Student: The target is a bacterial large polyvalent protein-associated domain-containing protein, possibly just one domain of it: MDEDIFGKKDNSFNYQMLSRLKQDCNYFLGNGNRSERSLWAGSVDGQIAEMKSLWEQFSEDEKPEWLTYEEILDYEKKMKQDELKEEDK

The starting nanobody is: QVQLQESGGGLVQPGGSLRLSCAASGLGSIVVAMGWFRQAPGKEREFVAMISLVTDRTDYADSVKGRFTISRDNGKNTVYLQMDSLKPEDTAVYYCAAPDFSSFGVYPADAYTSWGQGTQVTVSS

The two are predicted to dock like this:
């Protein structure tokens, strides 16, 4: 009986997921025009929380070299920033 | 392809409780998240709750926070929605949904490609 649909994912899968979360953030900040519909988690707070939680699951020697925790904090700051008016054109 | 089946809907009085279940099946299926949505007559389908099967993070629509709780039982491939303090405004068909592993979309709702048939929840004053 193979009923382990909810089973624990491996590192290869988790790297793909984290990369996707990052890519969604880049789209949100760029051509996605800050639309939360472009985010996997459906909201800025949810997206950032998912990225932090998944990133922390990797052991120190398994952290992806293409995403640091500092970069996640930078995404959080940029994505929550709504006090500046910028041209959309 | 994951197959989803909801159960547990019914008629309750305001202030009552219901527990919905969403059983998942399908050999070889990979599921990264499960969501609950609801649709009242004449309205668009709206997000209710989600759980990440990768991180166990949960999220809720503001209208149900503090009253609804999503959880899962990995041994039974089942996700639950505990609904407490029910209001007439909660009356709707409730759907569980899961995204396809290979087709994450740009929009979270559009990433949900597997849907159950729905279960009716009616809160009658």

Tutor: All structures and outcomes here are predicted, and none comes from a binding measurement.

Student: Numbering each chain sequentially, take binder swaps Val31Phe/Thr55Arg. Val31 contacts target Ile5 and Lys9; Thr55 hydrogen-bonds to target Glu50 and rests against Ser53 and Leu54. Would you keep this variant?

Tutor: Drop it; predicted binding suffers badly. No reliable pose emerges. Either larger side chain might crowd the interface.

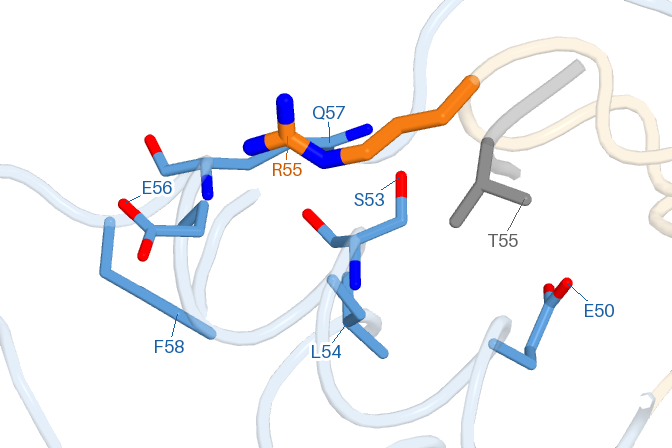
Thr55Arg on the parent's pose near target Glu50, Ser53 and Leu54, with the old side chain gray, the new orange and the target blue. Here and below, any dashes link polar atoms that lie close in one sampled model; the text counts only contacts that most of the models share.

Student: Which binds more tightly, the parent or Thr55Tyr, changing only that Glu50 partner?

Tutor: The parent is predicted to, by far, and the variant's placement is uncertain. Threonine's compact hydroxyl probably fits against the target helix where a ring cannot.

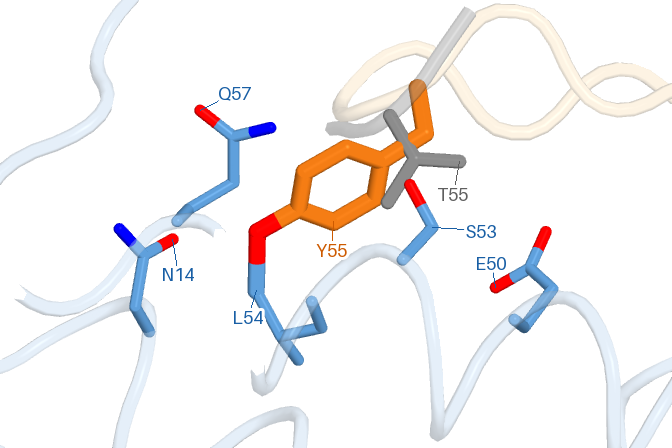
Thr55Tyr beside target Glu50, Ser53 and Leu54.

Student: Leu53 lies against target Phe6, and Gly105 grazes target Arg20. Is binding better or worse after Leu53Tyr/Gly105Asp?

Tutor: Much worse, the prediction says. Without a dependable pose, I can't separate the two swaps.

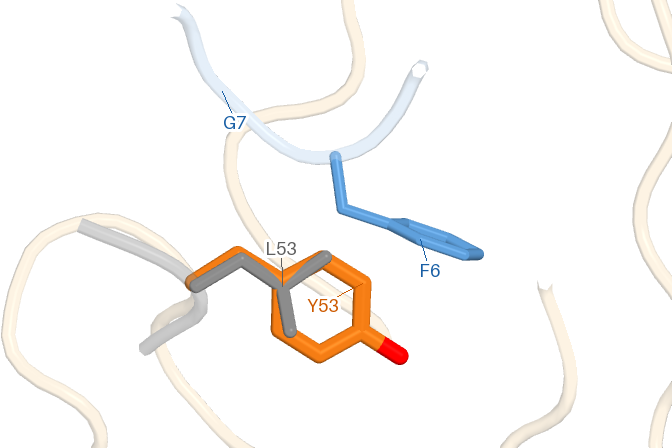
Leu53Tyr near target Phe6 and Gly7.

Student: Does Val31Ile/Leu53Phe, at the contacts with target Ile5, Lys9 and Phe6, make the binder stickier?

Tutor: No, it is predicted to be less sticky, with no settled pose. Both swaps stay hydrophobic, so added bulk may be the trouble.

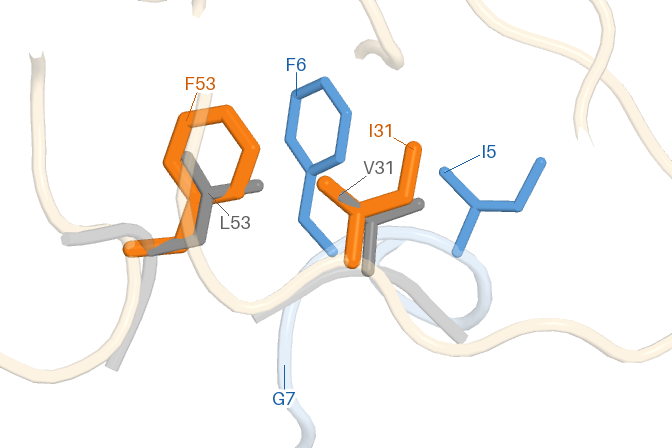
Val31Ile/Leu53Phe near target Ile5 and Phe6.

Student: Leu27 touches target Asp2, while Asp59 has no steady partner. Keep or drop Leu27Ala/Asp59Gly?

Tutor: Either way; predicted binding hardly shifts, so the parent stays. Ala27 just brushes target Glu3 and Gly59 still lacks a partner, suggesting neither position contributes much.

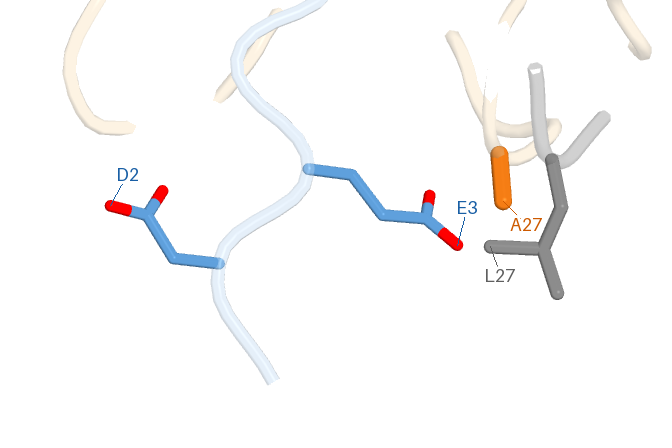
Leu27Ala near target Asp2 and Glu3.

Student: Ser52 and Thr55 both hydrogen-bond to target Glu50. How does Ser52Leu/Thr55Trp compare with the parent?

Tutor: The parent should bind far more tightly. The variant has no trustworthy pose, plausibly because two hydroxyls serving that carboxylate give way to hydrophobic bulk.

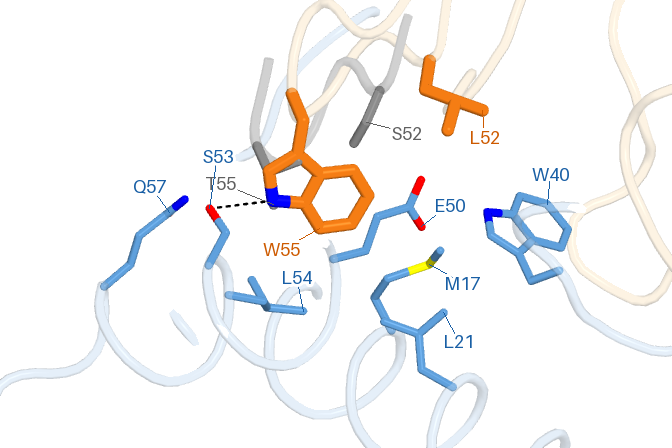
Ser52Leu/Thr55Trp near target Trp40, Glu50 and Leu54.

Student: Is Ser52Leu/Tyr107Glu better or worse? Besides Ser52's bond to Glu50, it alters Tyr107, which skims target Arg37 and Ser38.

Tutor: Worse, apparently, and the model cannot place it with confidence. Losing the serine hydroxyl may matter, though Glu107 could contribute.

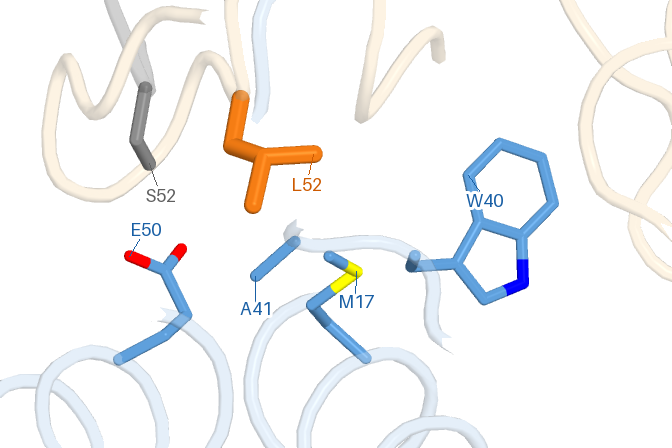
Ser52Leu near target Trp40 and Glu50.

Student: Pro108 only grazes target Arg37. Does Pro108Arg make the binder stickier?

Tutor: Yes, stickier in the prediction, and it becomes the parent. Arg108 sits near Arg37, a like-charge pairing that doesn't explain the gain. However, binder Phe104 now meets target Asp24, Ser38 and Leu39, so removing proline may let the CDR3 loop settle differently.

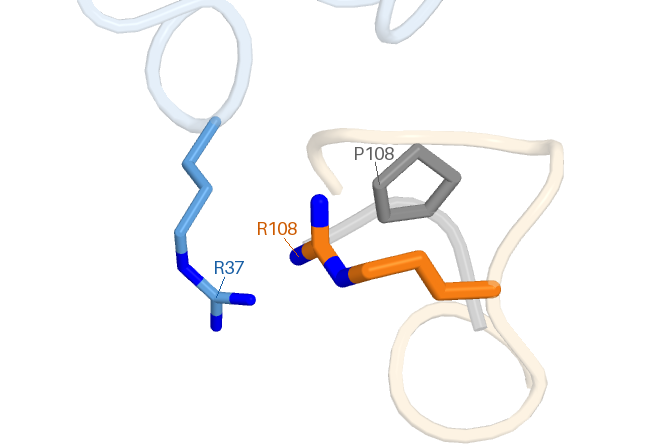
Pro108Arg near target Arg37, with the old binder laid onto the new pose.

Student: Phe104 has those contacts, and Gly105 pairs its backbone with target Leu39 and Trp40. Would you keep Phe104Lys/Gly105Trp?

Tutor: Either way; computed binding is about level, and the parent stays. Lys104 forms a salt bridge with target Asp24, while Trp105 keeps the backbone bonds and leans on target Arg37 and Gly42. Binder Val32 loses target Trp40, so gains and losses may cancel.

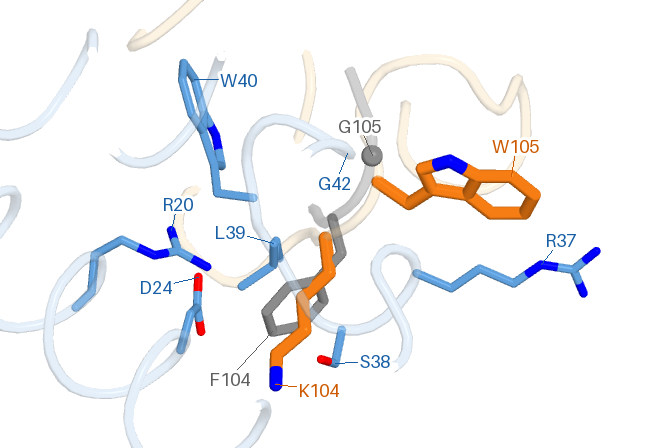
Phe104Lys/Gly105Trp near target Asp24, Arg37, Leu39 and Trp40.

Student: Arg57 touches target Ala49 and salt-bridges to Glu50; Tyr107 now rests on target Ala41. Which binds more tightly, Arg57Phe/Tyr107Gln or the parent?

Tutor: The parent, by prediction. Gln107 hydrogen-bonds to Ala41's backbone, but Phe57 only lies against target Gly46. The missing salt bridge is a likely cost.

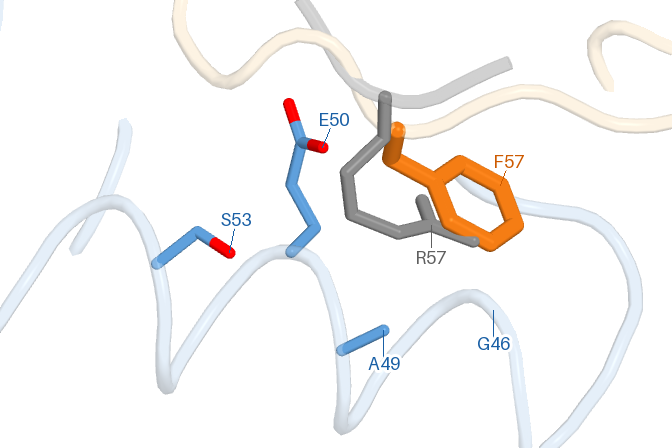
Arg57Phe near target Gly46, Ala49 and Glu50.

Student: Better or worse after Phe104Arg/Tyr107Phe? The old rings touch target Asp24, Ser38 and Leu39, and Ala41, respectively.

Tutor: Better, as modelled, making this the parent. Arg104 salt-bridges to Asp24 despite nearby target Arg20, and Phe107 covers Ala41 and Gly42. The charge pairing may help, but Lys104 made it too without a net gain, and neither swap is isolated.

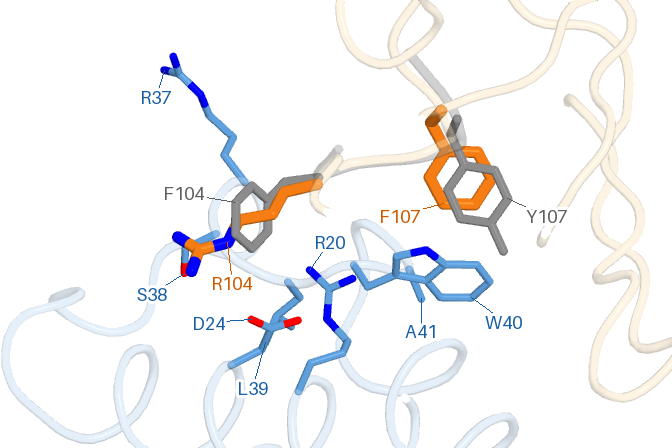
Phe104Arg/Tyr107Phe near target Arg20, Asp24 and Ala41.

Student: Arg57 now bonds to target Gly46's backbone as well as Glu50. Does Arg57Trp make the binder stickier?

Tutor: No, it is expected to be less sticky. Trp57 lies against target Ala41 and Gly46 but makes neither bond. As with phenylalanine, a ring seems a poor replacement for the charge.

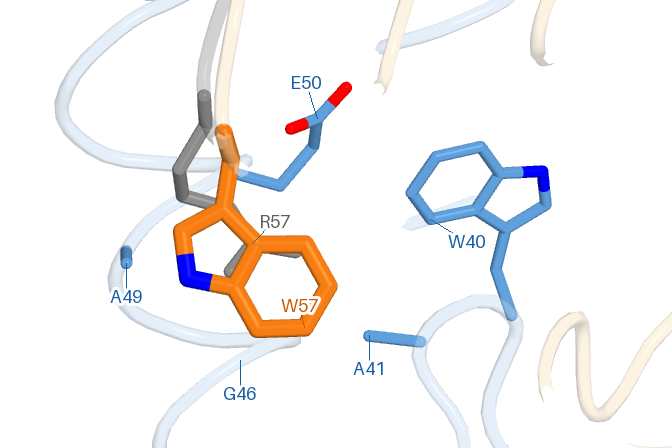
Arg57Trp near target Ala41, Gly46 and Glu50.

Student: Keep or drop Ser52Trp/Thr55Asn, which replaces both hydroxyls bonded to target Glu50?

Tutor: Drop it; predicted binding falls sharply, and no convincing pose appears. Tryptophan may be too large, or asparagine may miss threonine's geometry.

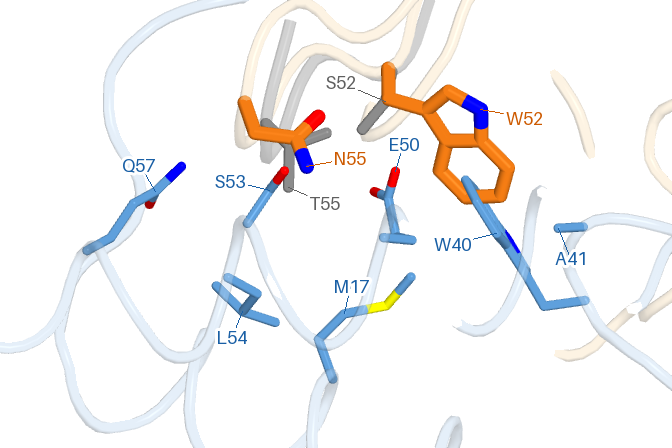
Ser52Trp/Thr55Asn on the parent's pose near target Trp40, Glu50 and Leu54.

Student: Leu53 meets target Phe6, and Phe107 covers target Ala41 and Gly42. How does Leu53Val/Phe107Trp compare with the parent?

Tutor: The parent should bind more tightly. Val53 still reaches Phe6, while Trp107 retains only Gly42. Either might fit less snugly.

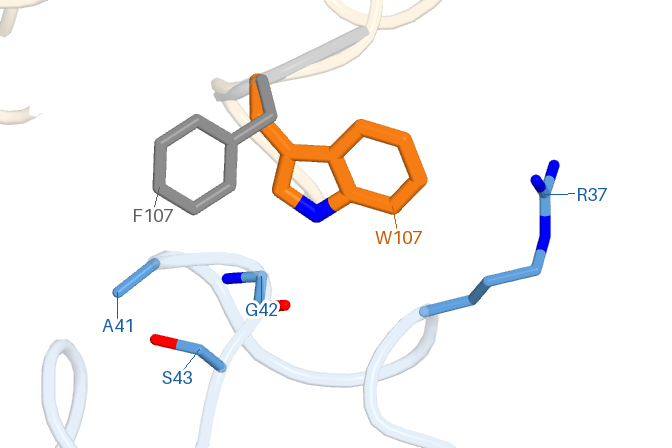
Phe107Trp near target Ala41 and Gly42.

Student: Is Leu53Tyr alone, at that Phe6 contact, better or worse?

Tutor: Far worse in the prediction. Tyr53 still touches Phe6, but binder Arg72 and Val79 lose it, and binder Thr55 loses target Leu54. The ring probably displaces neighboring contacts.

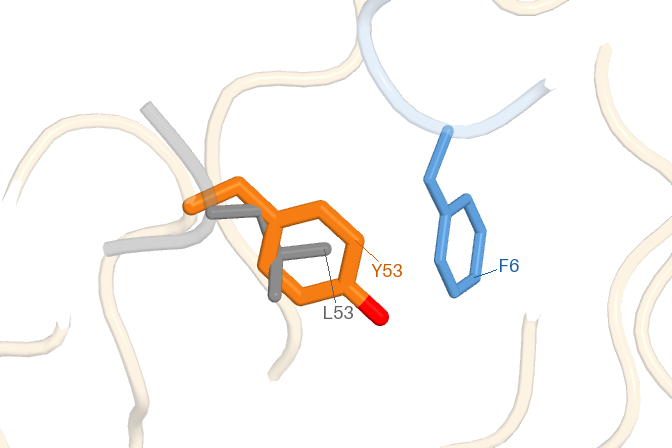
Leu53Tyr beside target Phe6.

Student: Arg104 pairs with target Asp24 and touches Ser38, close to Arg20. Does Arg104Trp make the binder stickier?

Tutor: No, the model makes it less sticky. Trp104 keeps only Ser38, and binder Phe101 loses target Arg20. Giving up the salt bridge probably outweighs relieving any repulsion.

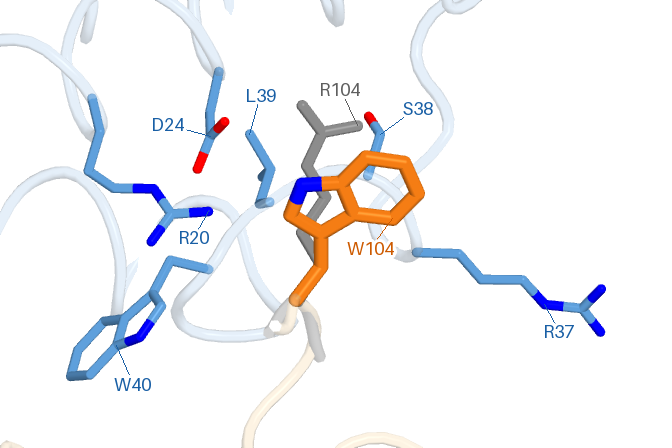
Arg104Trp near target Arg20, Asp24 and Ser38.

Student: Val32 rests on target Phe13, and Phe107 on target Ala41 and Gly42. Would you keep Val32Thr/Phe107Asn?

Tutor: Keep it as the parent; predicted binding improves greatly. Thr32 nestles against target Met17 and Trp40, hydrogen-bonding to the latter, and Asn107 bonds to Gly42's backbone. Binder Ser29 and Ser102 add backbone bonds to target Lys9 and Arg20. Well-placed polar groups seem useful, though I can't divide the credit.

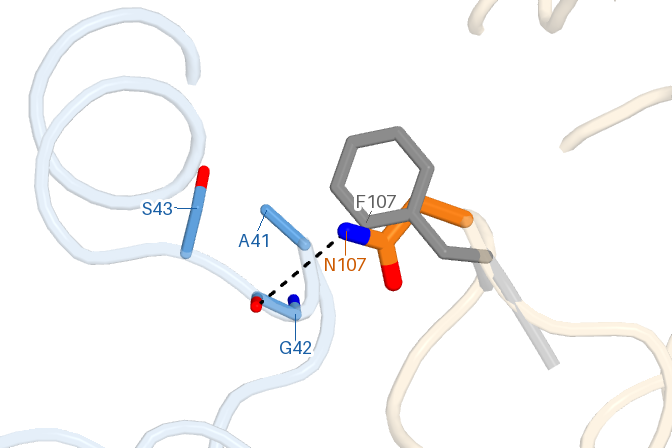
Phe107Asn near target Ala41, Gly42 and Ser43.

Student: Ser52 bonds to target Glu50, and Asp110 salt-bridges to target Arg37. Which binds more tightly, Ser52Phe/Asp110Leu or the parent?

Tutor: The prediction favors the parent. Phe52 lies against target Trp40, Ala41 and Glu50 without the hydrogen bond, and Leu110 has no steady partner. The extra packing apparently cannot repay two lost polar interactions.

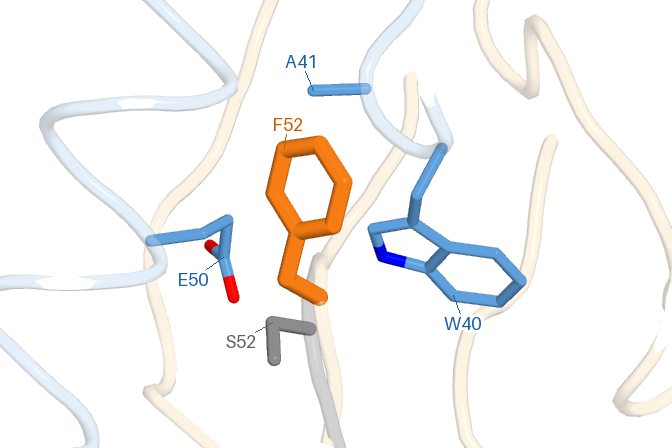
Ser52Phe near target Trp40, Ala41 and Glu50.

Student: Which design is best overall?

Tutor: The one carrying Val32Thr/Phe104Arg/Tyr107Asn/Pro108Arg relative to the start. It has a confident pose and far better predicted binding: QVQLQESGGGLVQPGGSLRLSCAASGLGSIVTAMGWFRQAPGKEREFVAMISLVTDRTDYADSVKGRFTISRDNGKNTVYLQMDSLKPEDTAVYYCAAPDFSSRGVNRADAYTSWGQGTQVTVSS

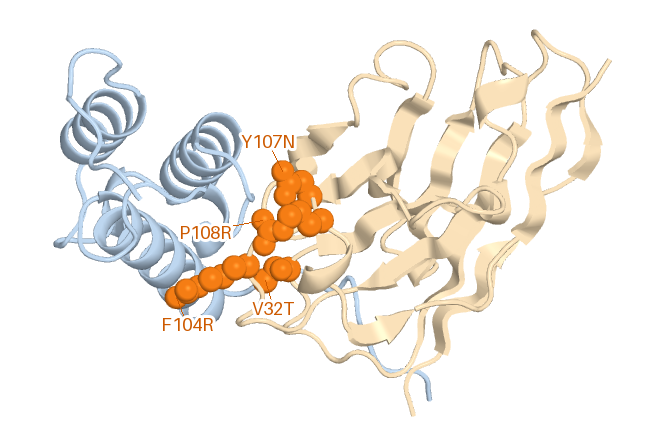
The final complex, target pale blue and binder pale orange, with side chains that differ from the start as orange spheres.

Student: What does this target want from a binder?

Tutor: Around target Glu50, the predictions favor small hydroxyl side chains at binder 52 and 55, plus arginine at 57. Target Phe6 suits leucine at 53, supported by binder Ala24, Met34 and Val79, while binder Phe101 covers the helix from Phe13 to Arg20.

Along target Leu39 to Gly42, they favor backbone pairing from binder 105 and 106, with Thr32 and Asn107 together adding hydrogen bonds. Binder Arg108 is preferred to proline, and Asp110 supplies a counter-charge for target Arg37. At binder 104, arginine beats tryptophan, although its bridge to Asp24 is not evident in the final pose.

Avoid aromatic rings at binder 53, 55 and 57, and probably bulk at 52, a position only changed alongside others.